# Mutations in a nanobody designed against a Fluviispira Hpt domain-containing protein

The target is an Hpt domain-containing protein from Fluviispira, possibly a single domain of it.

Target sequence: MGKKNSLVLDKDFEEIIPEFLIKRKSDIAMIRKALEEQNFSLIESLGHKLKGTCGSYGFKELSVLGKKIEDAAKIKKEPNILKSIEKIENYIANVDIKFE

Starting nanobody (VHH), numbered sequentially like the target: QVQLQESGGGLVQAGGSLRLSCAASGNISSVNAMGWYRQAPGKEREFVAGISDGFTFYADSVKGRFTISRDNAKNTVYLQMNSLKPEDTAVYYCAAGKSITRPAYWGQGTQVTVSS

Modelled complex:
């Protein structure tokens, strides 16, 4: 069974975080399209951006997955990119965020 | 411990510009993100801008008018505020933490007043 991911974030971000997560879903859609086109340079760039933006917002697990996408794109390992994409999608669907 | 020292606030006419600075000292390796918040009289504090690992983030109300930057050699973050409006009047606070969404350290604030 999947485990729940819980985060505590500053309440000043309560209205911002939902939009942040929607934008990350859009990033994943762009990575999926780039993979269909075998555009590994774009995937590497998007993976790097995911790593940095997610890490900056305190989403450590998403940041690690962004790094994995970046690294897999450098060596053109499509299965590793897809695996990380699926983990990101599952994380976003299941994350529990508290604002304090 | 991290200490944050703000400067650059003041009184400015609408349409004008100001540049805020925030110098960090102390155990600065314990923080990765720095940013700016503001609080107008009678309003809740709100996020303005943040910077972490070269990535920048802005509240919608300031996008295109404000620019955050960092000088890593000086451990200083800047907020360039252009096209200022009376609604930008507030006390501006520098904040630092491990992420922009979890500030742990705060400056004492600097007043920005935009007159019409």
């Amino acid at each position: 069974m999947g485990k729940k991911n819980s985060l505590v974030l500053d309440k000043d971000f309560e209205e911002i975080i939902p939009e942040f997560l929607i934008k990350r879903k859009s990033d994943i859609a762009m990575i999926r399209k780039a993979l269909e086109e075998q555009n590994f340079s774009l995937i590497e760039s998007l993976g790097h951006k995911l790593k940095g933006t997610c890490g900056s917002y305190g989403f450590k697990e998403l940041s690690v997955l962004g790094k994995k996408i970046e690294d897999a794109a450098k060596i053109k390992k499509e299965p590793n990119i897809l695996k990380s994409i699926e983990k990101i999608e599952n994380y976003i669907a299941n994350v529990d965020i508290k604002f304090e | 411990q991290v200490q944050l020292q703000e400067s650059g606030g003041g009184l400015v006419q609408a349409g004008g510009s100001l540049r805020l600075s925030c110098a960090a000292s102390g155990n600065i390796s314990s923080v990765n993100a720095m940013g700016w918040y503001r609080q107008a009289p009678g309003k809740e504090r709100e996020f303005v801008a943040g910077i972490s690992d070269g990535f920048t983030f802005y509240a919608d109300s300031v996008k295109g008018r404000f620019t955050i930057s960092r000088d890593n050699a000086k451990n200083t973050v800047y907020l360039q505020m252009n096209s200022l409006k009376p609604e930008d009047t507030a006390v501006y606070y520098c904040a630092a933490g491990k992420s922009i969404t979890r500030p742990a350290y705060w400056g004492q604030g600097t007043q920005v007043t935009v007159s019409s």

All structures and binding effects here are computed predictions rather than experimental measurements.

## Phe57Ile and Ile100Leu

The binder's Phe57, in CDR2, packs against target Thr53, Ser56 and Tyr57. Its Ile100, in CDR3, rests on target Tyr57 and forms a backbone hydrogen bond with target Ser56. Predicted binding deteriorates sharply after Phe57Ile and Ile100Leu. No reliable pose emerges; side-chain shape may matter here, but neither mutation is isolated.

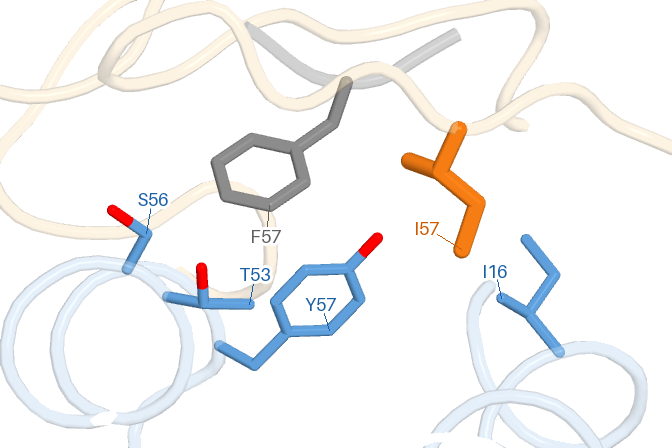
Phe57Ile beside target Ile16, Thr53, Ser56 and Tyr57, with the old side chain gray, the new one orange and target residues blue. The close-ups each come from a single predicted structure, whose polar contacts are dashed; the text goes by what most predictions agree on, which may be fewer bonds.

## Lys98Glu

Lys98Glu reverses the charge of a CDR3 residue that has no stable contact with the target. The variant's predicted engagement fades relative to the starting design. Its placement is uncertain, and no lost contact explains the decline.

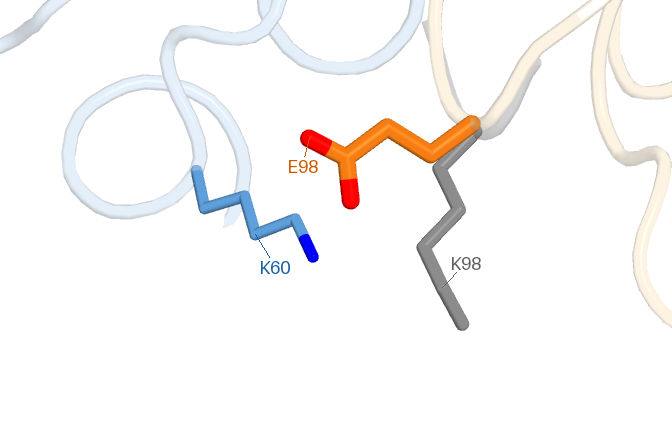
Lys98Glu with target Lys60.

## Ser52Gly

The binder's Ser52, in CDR2, lies against target Ser56 and makes a backbone hydrogen bond to it. Ser52Gly is predicted to bind far more loosely than the running best. The complex cannot be modelled reliably, perhaps because glycine removes the side-chain packing and makes the loop more flexible.

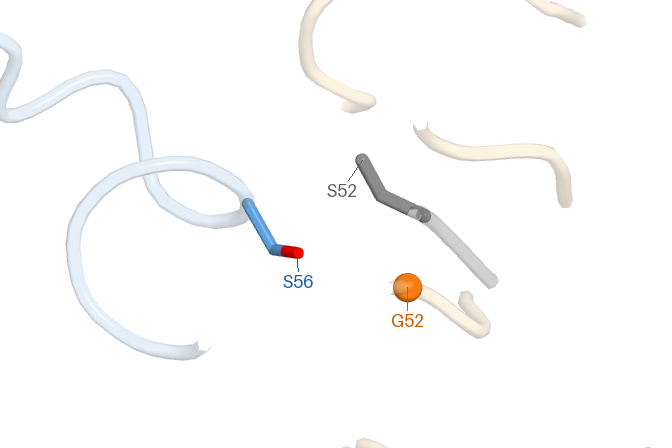
Ser52Gly with target Ser56.

## Lys98Glu and Ser99Ala

This variant pairs Lys98Glu with Ser99Ala, at a CDR3 position that only grazes target Gly55, Ser56, Tyr57 and Gly58. Computed binding drops, and the pose is uncertain. Lys98Glu alone behaves similarly, so the alanine brings no evident rescue.

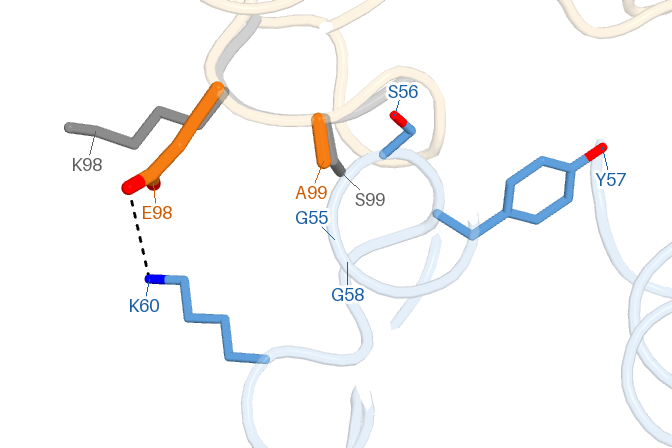
Lys98Glu and Ser99Ala with target Gly55 to Gly58 and Lys60.

## Ser99Asn and Thr101Val

Ser99Asn accompanies Thr101Val in CDR3. The binder's Thr101 packs against target Leu9, Phe13 and Tyr57, pairs its backbone with that of Asp10, and hydrogen-bonds to the Tyr57 backbone. The variant is predicted to lower affinity greatly, and it yields no dependable pose. Valine resembles threonine in shape but lacks its hydroxyl, a plausible cost that cannot be separated from that of Ser99Asn.

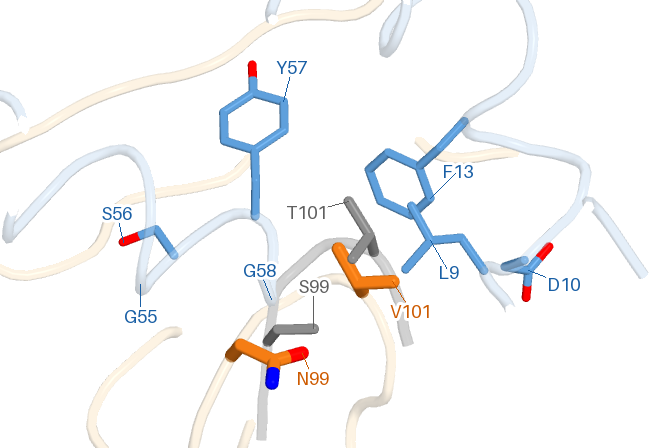
Ser99Asn and Thr101Val with target Leu9, Asp10, Phe13 and Gly55 to Gly58.

## Ser99Phe and Arg102Glu

Ser99Phe enlarges the lightly contacting serine, while Arg102Glu reverses the charge of a CDR3 residue lying against target Leu9. In predicted binding, the pair is a large step backward. No pose is well defined. Glutamate might be repelled by target Asp10, or phenylalanine might crowd the interface.

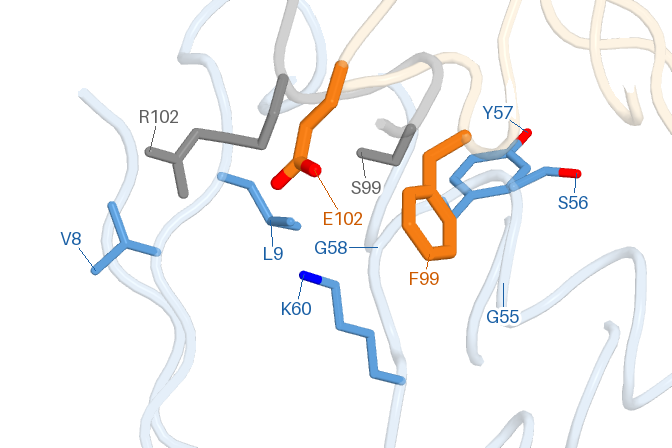
Ser99Phe and Arg102Glu with target Val8, Leu9, Gly55 to Gly58 and Lys60.

## Thr101Val and Arg102Gln

Thr101Val and Arg102Gln alter neighboring binder residues that both touch target Leu9, removing a hydroxyl and a positive charge. Modelled binding deteriorates greatly, leaving no trustworthy pose. Both valine-containing variants fare badly, which is consistent with a need for threonine, although each carries another mutation.

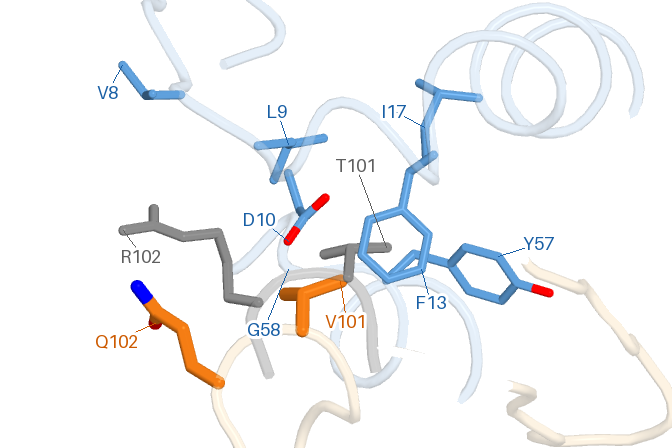
Thr101Val and Arg102Gln with target Val8 to Asp10, Phe13 and Tyr57.

## Thr56Arg and Phe57Ser

In CDR2, Thr56Arg changes a residue without lasting target contacts, and Phe57Ser removes the ring that covers target Thr53, Ser56 and Tyr57. The variant's predicted engagement intensifies, and it becomes the running best.

The binder's Ser57 hydrogen-bonds to target Tyr57 and packs against it and Ile16, while binder Arg56 finds no steady partner. The pose shifts: binder Asn32 gains hydrogen bonds to target Ser56 and the Gly52 backbone, and binder Phe47 gains a backbone hydrogen bond to target Asp12. Binder Tyr37 leaves target Asp12 and Phe13, and binder Arg45 loses its salt bridge with target Asp10. A small polar residue may complement the target's tyrosine better than a ring, but the gain belongs to the pair.

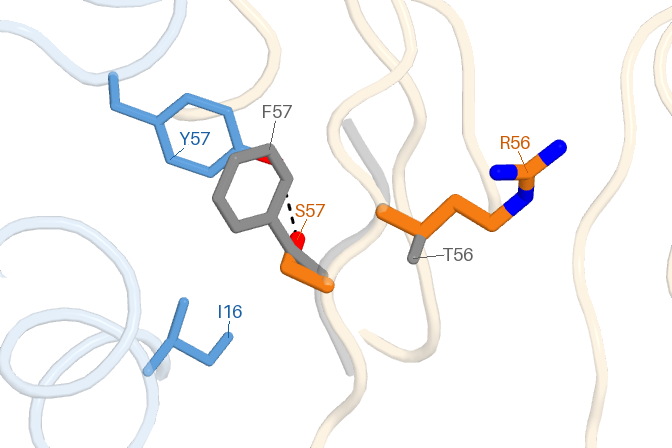
Thr56Arg and Phe57Ser with target Ile16 and Tyr57, the old binder superposed on the new pose.

## Ser30Gly and Lys98Glu

Ser30Gly changes a CDR1 residue with no persistent target contact. Lys98Glu changes one that now makes a backbone hydrogen bond to target Ser56. The variant is predicted to be looser than the running best.

Binder Gly30 stays out of steady contact, and Glu98 forms a salt bridge with target Lys60. The pose moves again, losing the hydrogen bonds of binder Asn32 and Phe47 while restoring contacts from binder Ser52, Phe55 and Thr101. Every variant with Glu98 falls behind, so the salt bridge apparently does not repay the mutation's cost.

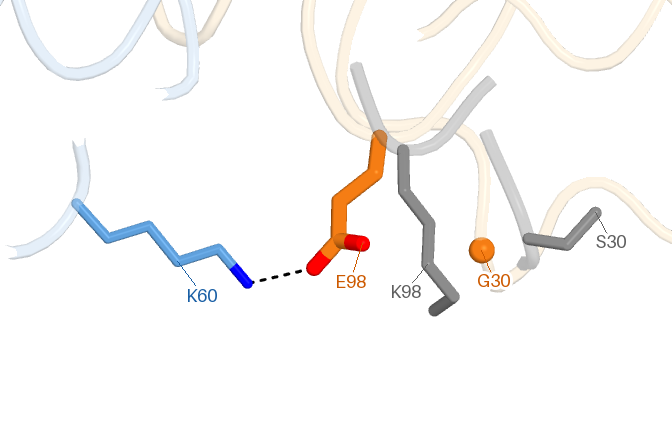
Ser30Gly and Lys98Glu with target Lys60, the old binder superposed on the new pose.

## Pro103Ala

The binder's Pro103, in CDR3, initially packed against target Asp10 but has no stable contact in the running best. With Pro103Ala, computed binding rises substantially, and the mutation is carried forward with Thr56Arg and Phe57Ser.

Ala103 makes a backbone hydrogen bond to target Asp10. The binder repositions, giving up the Asn32 and Phe47 hydrogen bonds, while its Tyr37 and Arg45 engage target Asp12 and its Ser52 packs on target Ser56. Proline has no backbone NH, so alanine probably helps by supplying a donor for the aspartate and relaxing the loop.

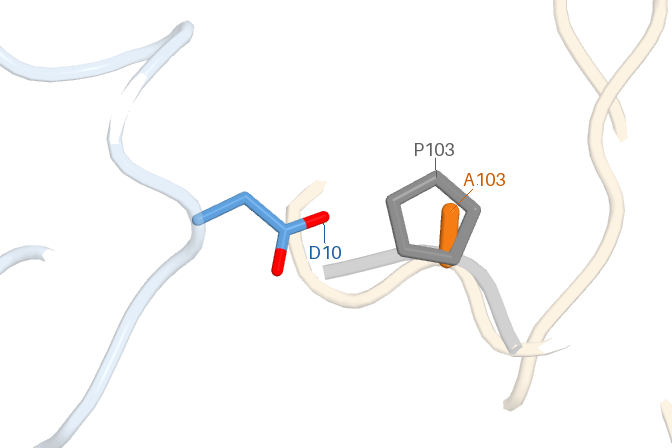
Pro103Ala with target Asp10, the old binder superposed on the new pose.

## Ser57Leu and Ser99Ala

Ser57Leu replaces the binder serine that packs against and hydrogen-bonds to target Tyr57, while Ser99Ala changes the serine skimming target Gly55 to Gly58. The variant is computed to lower affinity.

Leucine keeps the packing but loses the hydrogen bond, and binder Phe55 slides from target Gly52 toward Ser56 and Tyr57. Binder Ala99 makes the same faint contacts as serine, which suggests that the lost hydroxyl at position 57 matters more.

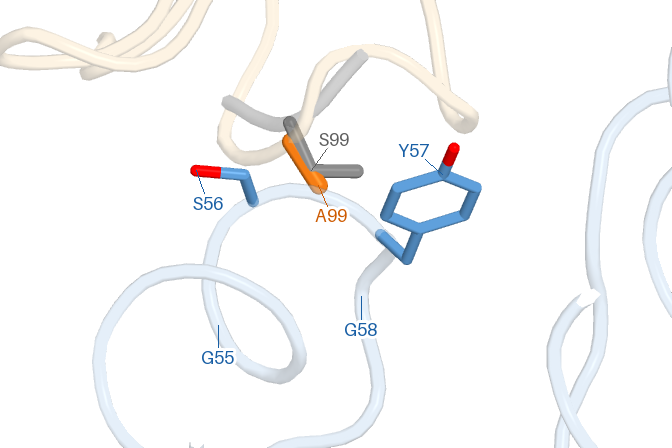
Ser99Ala with target Gly55, Ser56, Tyr57 and Gly58.

## Ser52Asp and Phe55Tyr

In CDR2, Ser52 packs on target Ser56, and Phe55 covers target Gly52 and Thr53. In predicted binding, Ser52Asp with Phe55Tyr is a step backward. The binder's Asp52 still touches target Ser56, but its Tyr55 retains only target Gly52. Reduced packing or a partly buried charge could be responsible.

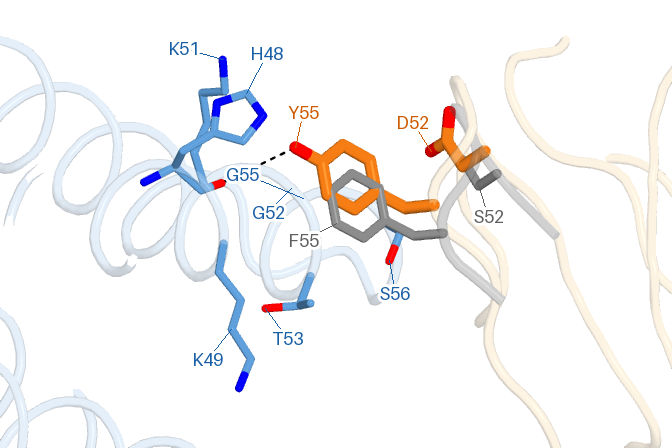
Ser52Asp and Phe55Tyr with target His48, Lys49, Gly52, Thr53 and Ser56.

## Arg102Leu

The binder's Arg102 now packs along target Val8 and Leu9 and forms a salt bridge with Asp10. Predicted binding deteriorates after Arg102Leu. Leucine retains only the Leu9 contact, suggesting that this target strand rewards both the reach and the charge of arginine.

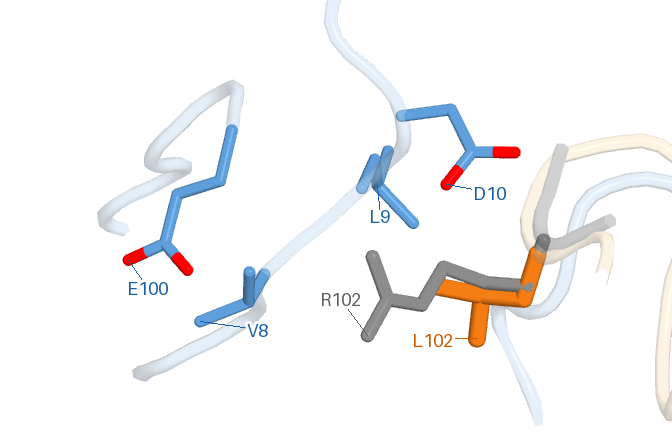
Arg102Leu with target Val8, Leu9, Asp10 and Glu100.

## Phe55Tyr and Arg102Lys

Phe55Tyr adds a hydroxyl to the ring over target Gly52 and Thr53, and Arg102Lys shortens the basic residue alongside target Val8 to Asp10. The variant's modelled engagement fades.

Binder Tyr55 hydrogen-bonds to target His48, and binder Ser52 gains a backbone hydrogen bond to target Ser56. Lys102 keeps the salt bridge, but packing on target Thr53 and Val8 disappears. The new hydrogen bonds seem not to offset those losses.

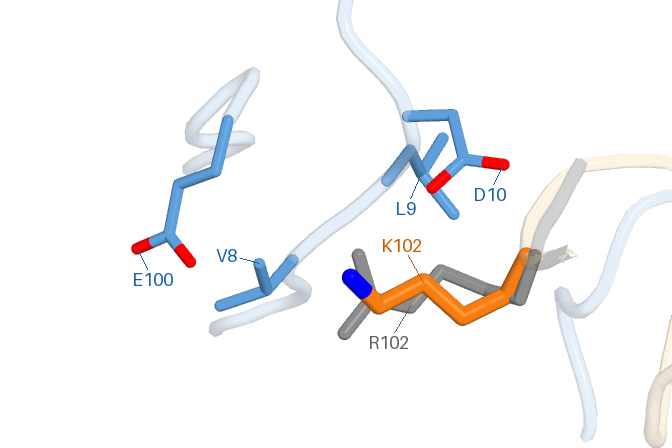
Arg102Lys with target Val8, Leu9, Asp10 and Glu100.

## Ser52Gln and Phe55Leu

Ser52Gln lengthens the binder side chain against target Ser56, and Phe55Leu removes the aromatic ring over target Gly52 and Thr53. The variant is predicted to be far looser than the running best, with no credible pose. Crowding by glutamine and loss of the flat ring are both possible causes.

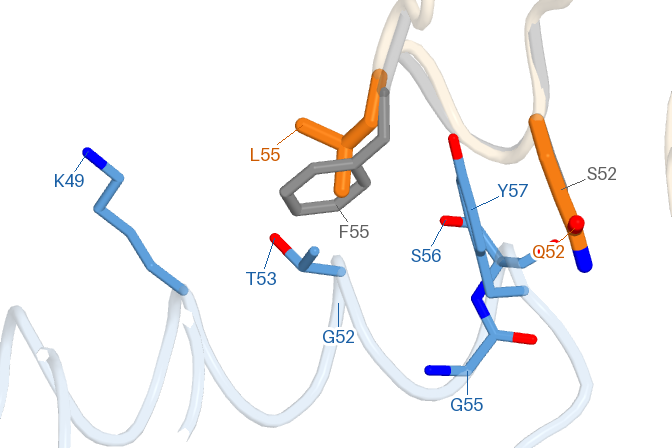
Ser52Gln and Phe55Leu with target Lys49, Gly52, Thr53 and Ser56, the variant superposed on the earlier design's pose.

## Ser52Ala and Phe55Trp

Ser52Ala removes the hydroxyl of the residue against target Ser56, and Phe55Trp enlarges the ring over target Gly52 and Thr53. Computed binding rises, and both mutations join the running best.

Binder Ala52 preserves the Ser56 packing, while Trp55 spreads across target His48, Lys49, Gly52 and Thr53. The target's glycine leaves an open patch of helix that probably suits a broad ring, although the two mutations are not tested separately.

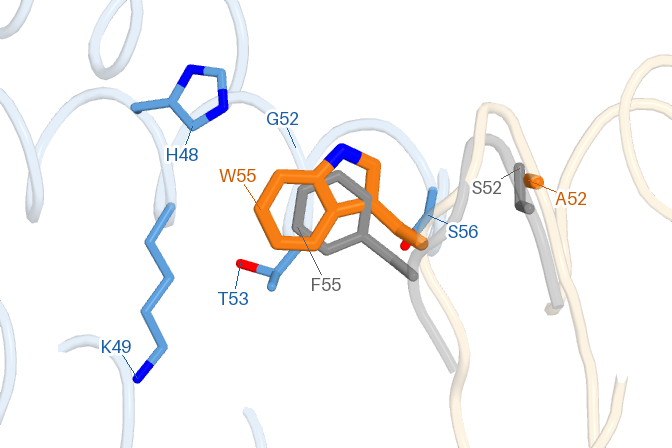
Ser52Ala and Phe55Trp with target His48, Lys49, Gly52, Thr53 and Ser56.

## Trp55Asn

Trp55Asn puts a small amide in place of the indole covering target His48, Lys49, Gly52 and Thr53. The variant is predicted to lower affinity sharply.

Asparagine hydrogen-bonds to the target's Gly52 backbone and to Ser56, which it also packs against. The broad ring contact vanishes, however, and binder Ile100 no longer packs on target Tyr57. As with tyrosine, hydrogen bonds appear to be a poor substitute for coverage of the helix.

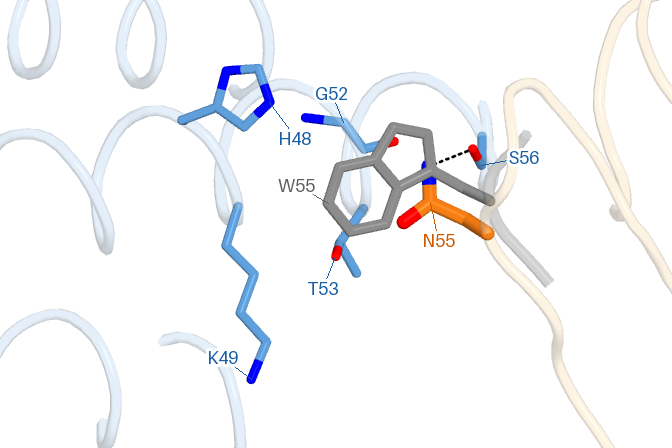
Trp55Asn with target His48, Lys49, Gly52, Thr53 and Ser56.

## Thr101Asp

The binder's Thr101 packs against target Phe13 and Tyr57 and hydrogen-bonds to the backbones of Asp10 and Tyr57. In predicted binding, Thr101Asp is a major step backward. No pose is reliable, plausibly because a carboxylate is costly among aromatic rings and near target Asp10. With the valine variants, this suggests that the site needs a neutral hydrogen-bonding side chain.

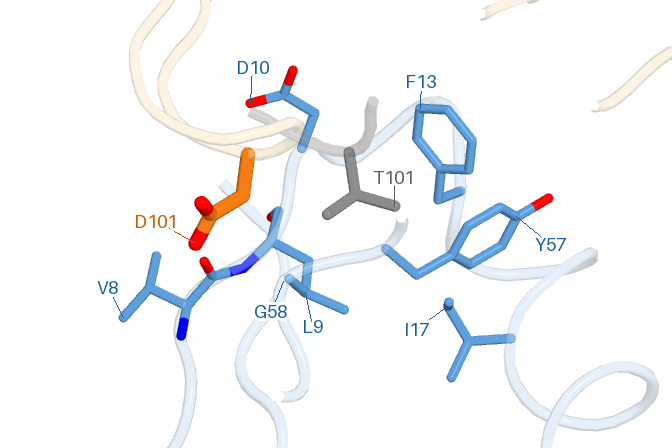
Thr101Asp with target Val8 to Asp10, Phe13 and Tyr57, the variant superposed on the earlier design's pose.

## Ser99His and Arg102Lys

The binder's Ser99 brushes target Ser56, Tyr57 and Gly58. Its Arg102 packs on target Val8 and Leu9, forms a salt bridge with Asp10 and hydrogen-bonds to the Val8 backbone. Modelled binding deteriorates after Ser99His and Arg102Lys.

Histidine hydrogen-bonds to the target's Gly55 backbone and packs on Gly58. Lysine keeps the packing and salt bridge but loses the Val8 hydrogen bond. Arginine's guanidinium may therefore offer more than charge, though histidine could also carry a cost.

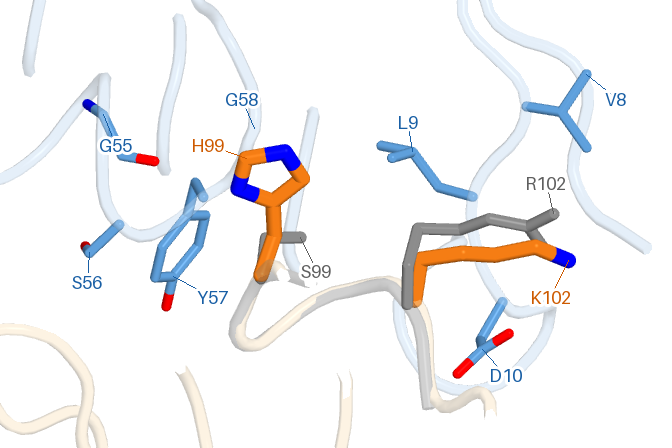
Ser99His and Arg102Lys with target Val8 to Asp10 and Gly55 to Gly58.

## The best design and what the target favors

The best design carries Ser52Ala, Phe55Trp, Thr56Arg, Phe57Ser and Pro103Ala. Its interface is modelled with confidence, and its predicted binding far exceeds that of the starting nanobody.

Final sequence: QVQLQESGGGLVQAGGSLRLSCAASGNISSVNAMGWYRQAPGKEREFVAGIADGWRSYADSVKGRFTISRDNAKNTVYLQMNSLKPEDTAVYYCAAGKSITRAAYWGQGTQVTVSS

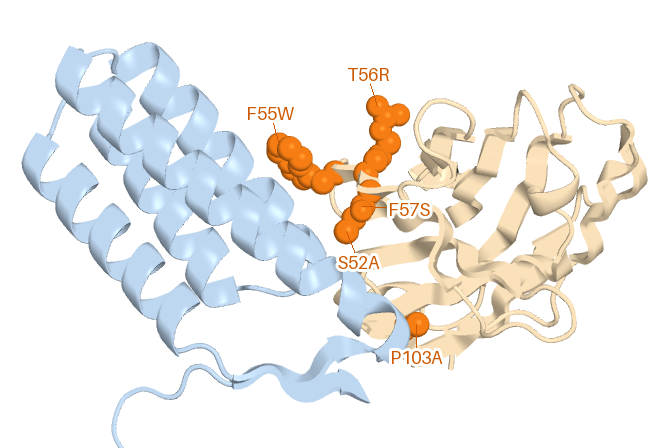
The final complex, with the target pale blue, the binder pale orange and side chains that differ from the start as orange spheres.

In CDR3, the predictions favor Thr101 against target Phe13 and Tyr57, Arg102 along the Val8 to Asp10 strand, and alanine at position 103, whose backbone can hydrogen-bond to Asp10. The binder's Ile100 adds nonpolar packing and a backbone bond to target Ser56.

In CDR2, they favor tryptophan at position 55 over the target helix around Gly52, a small side chain such as alanine at position 52, and serine at position 57 to hydrogen-bond with target Tyr57. Binder Arg56 is retained without a demonstrated role. The framework completes the interface, with Tyr37 and Phe47 against target Phe13 and Arg45 paired with target Asp12. Binder Asp60 and Lys63 remain near like charges, target Glu19 and Lys23 respectively, and neither is varied.

The predictions disfavor glycine at binder position 52, asparagine at 55, glutamate at 98, aspartate at 101 and leucine at 102. Other replacements at 52, 99, 101 and 102 fare poorly in combinations, apart from Ser52Ala. Across these models, an added hydrogen bond or salt bridge is not enough when the surrounding packing or pose suffers.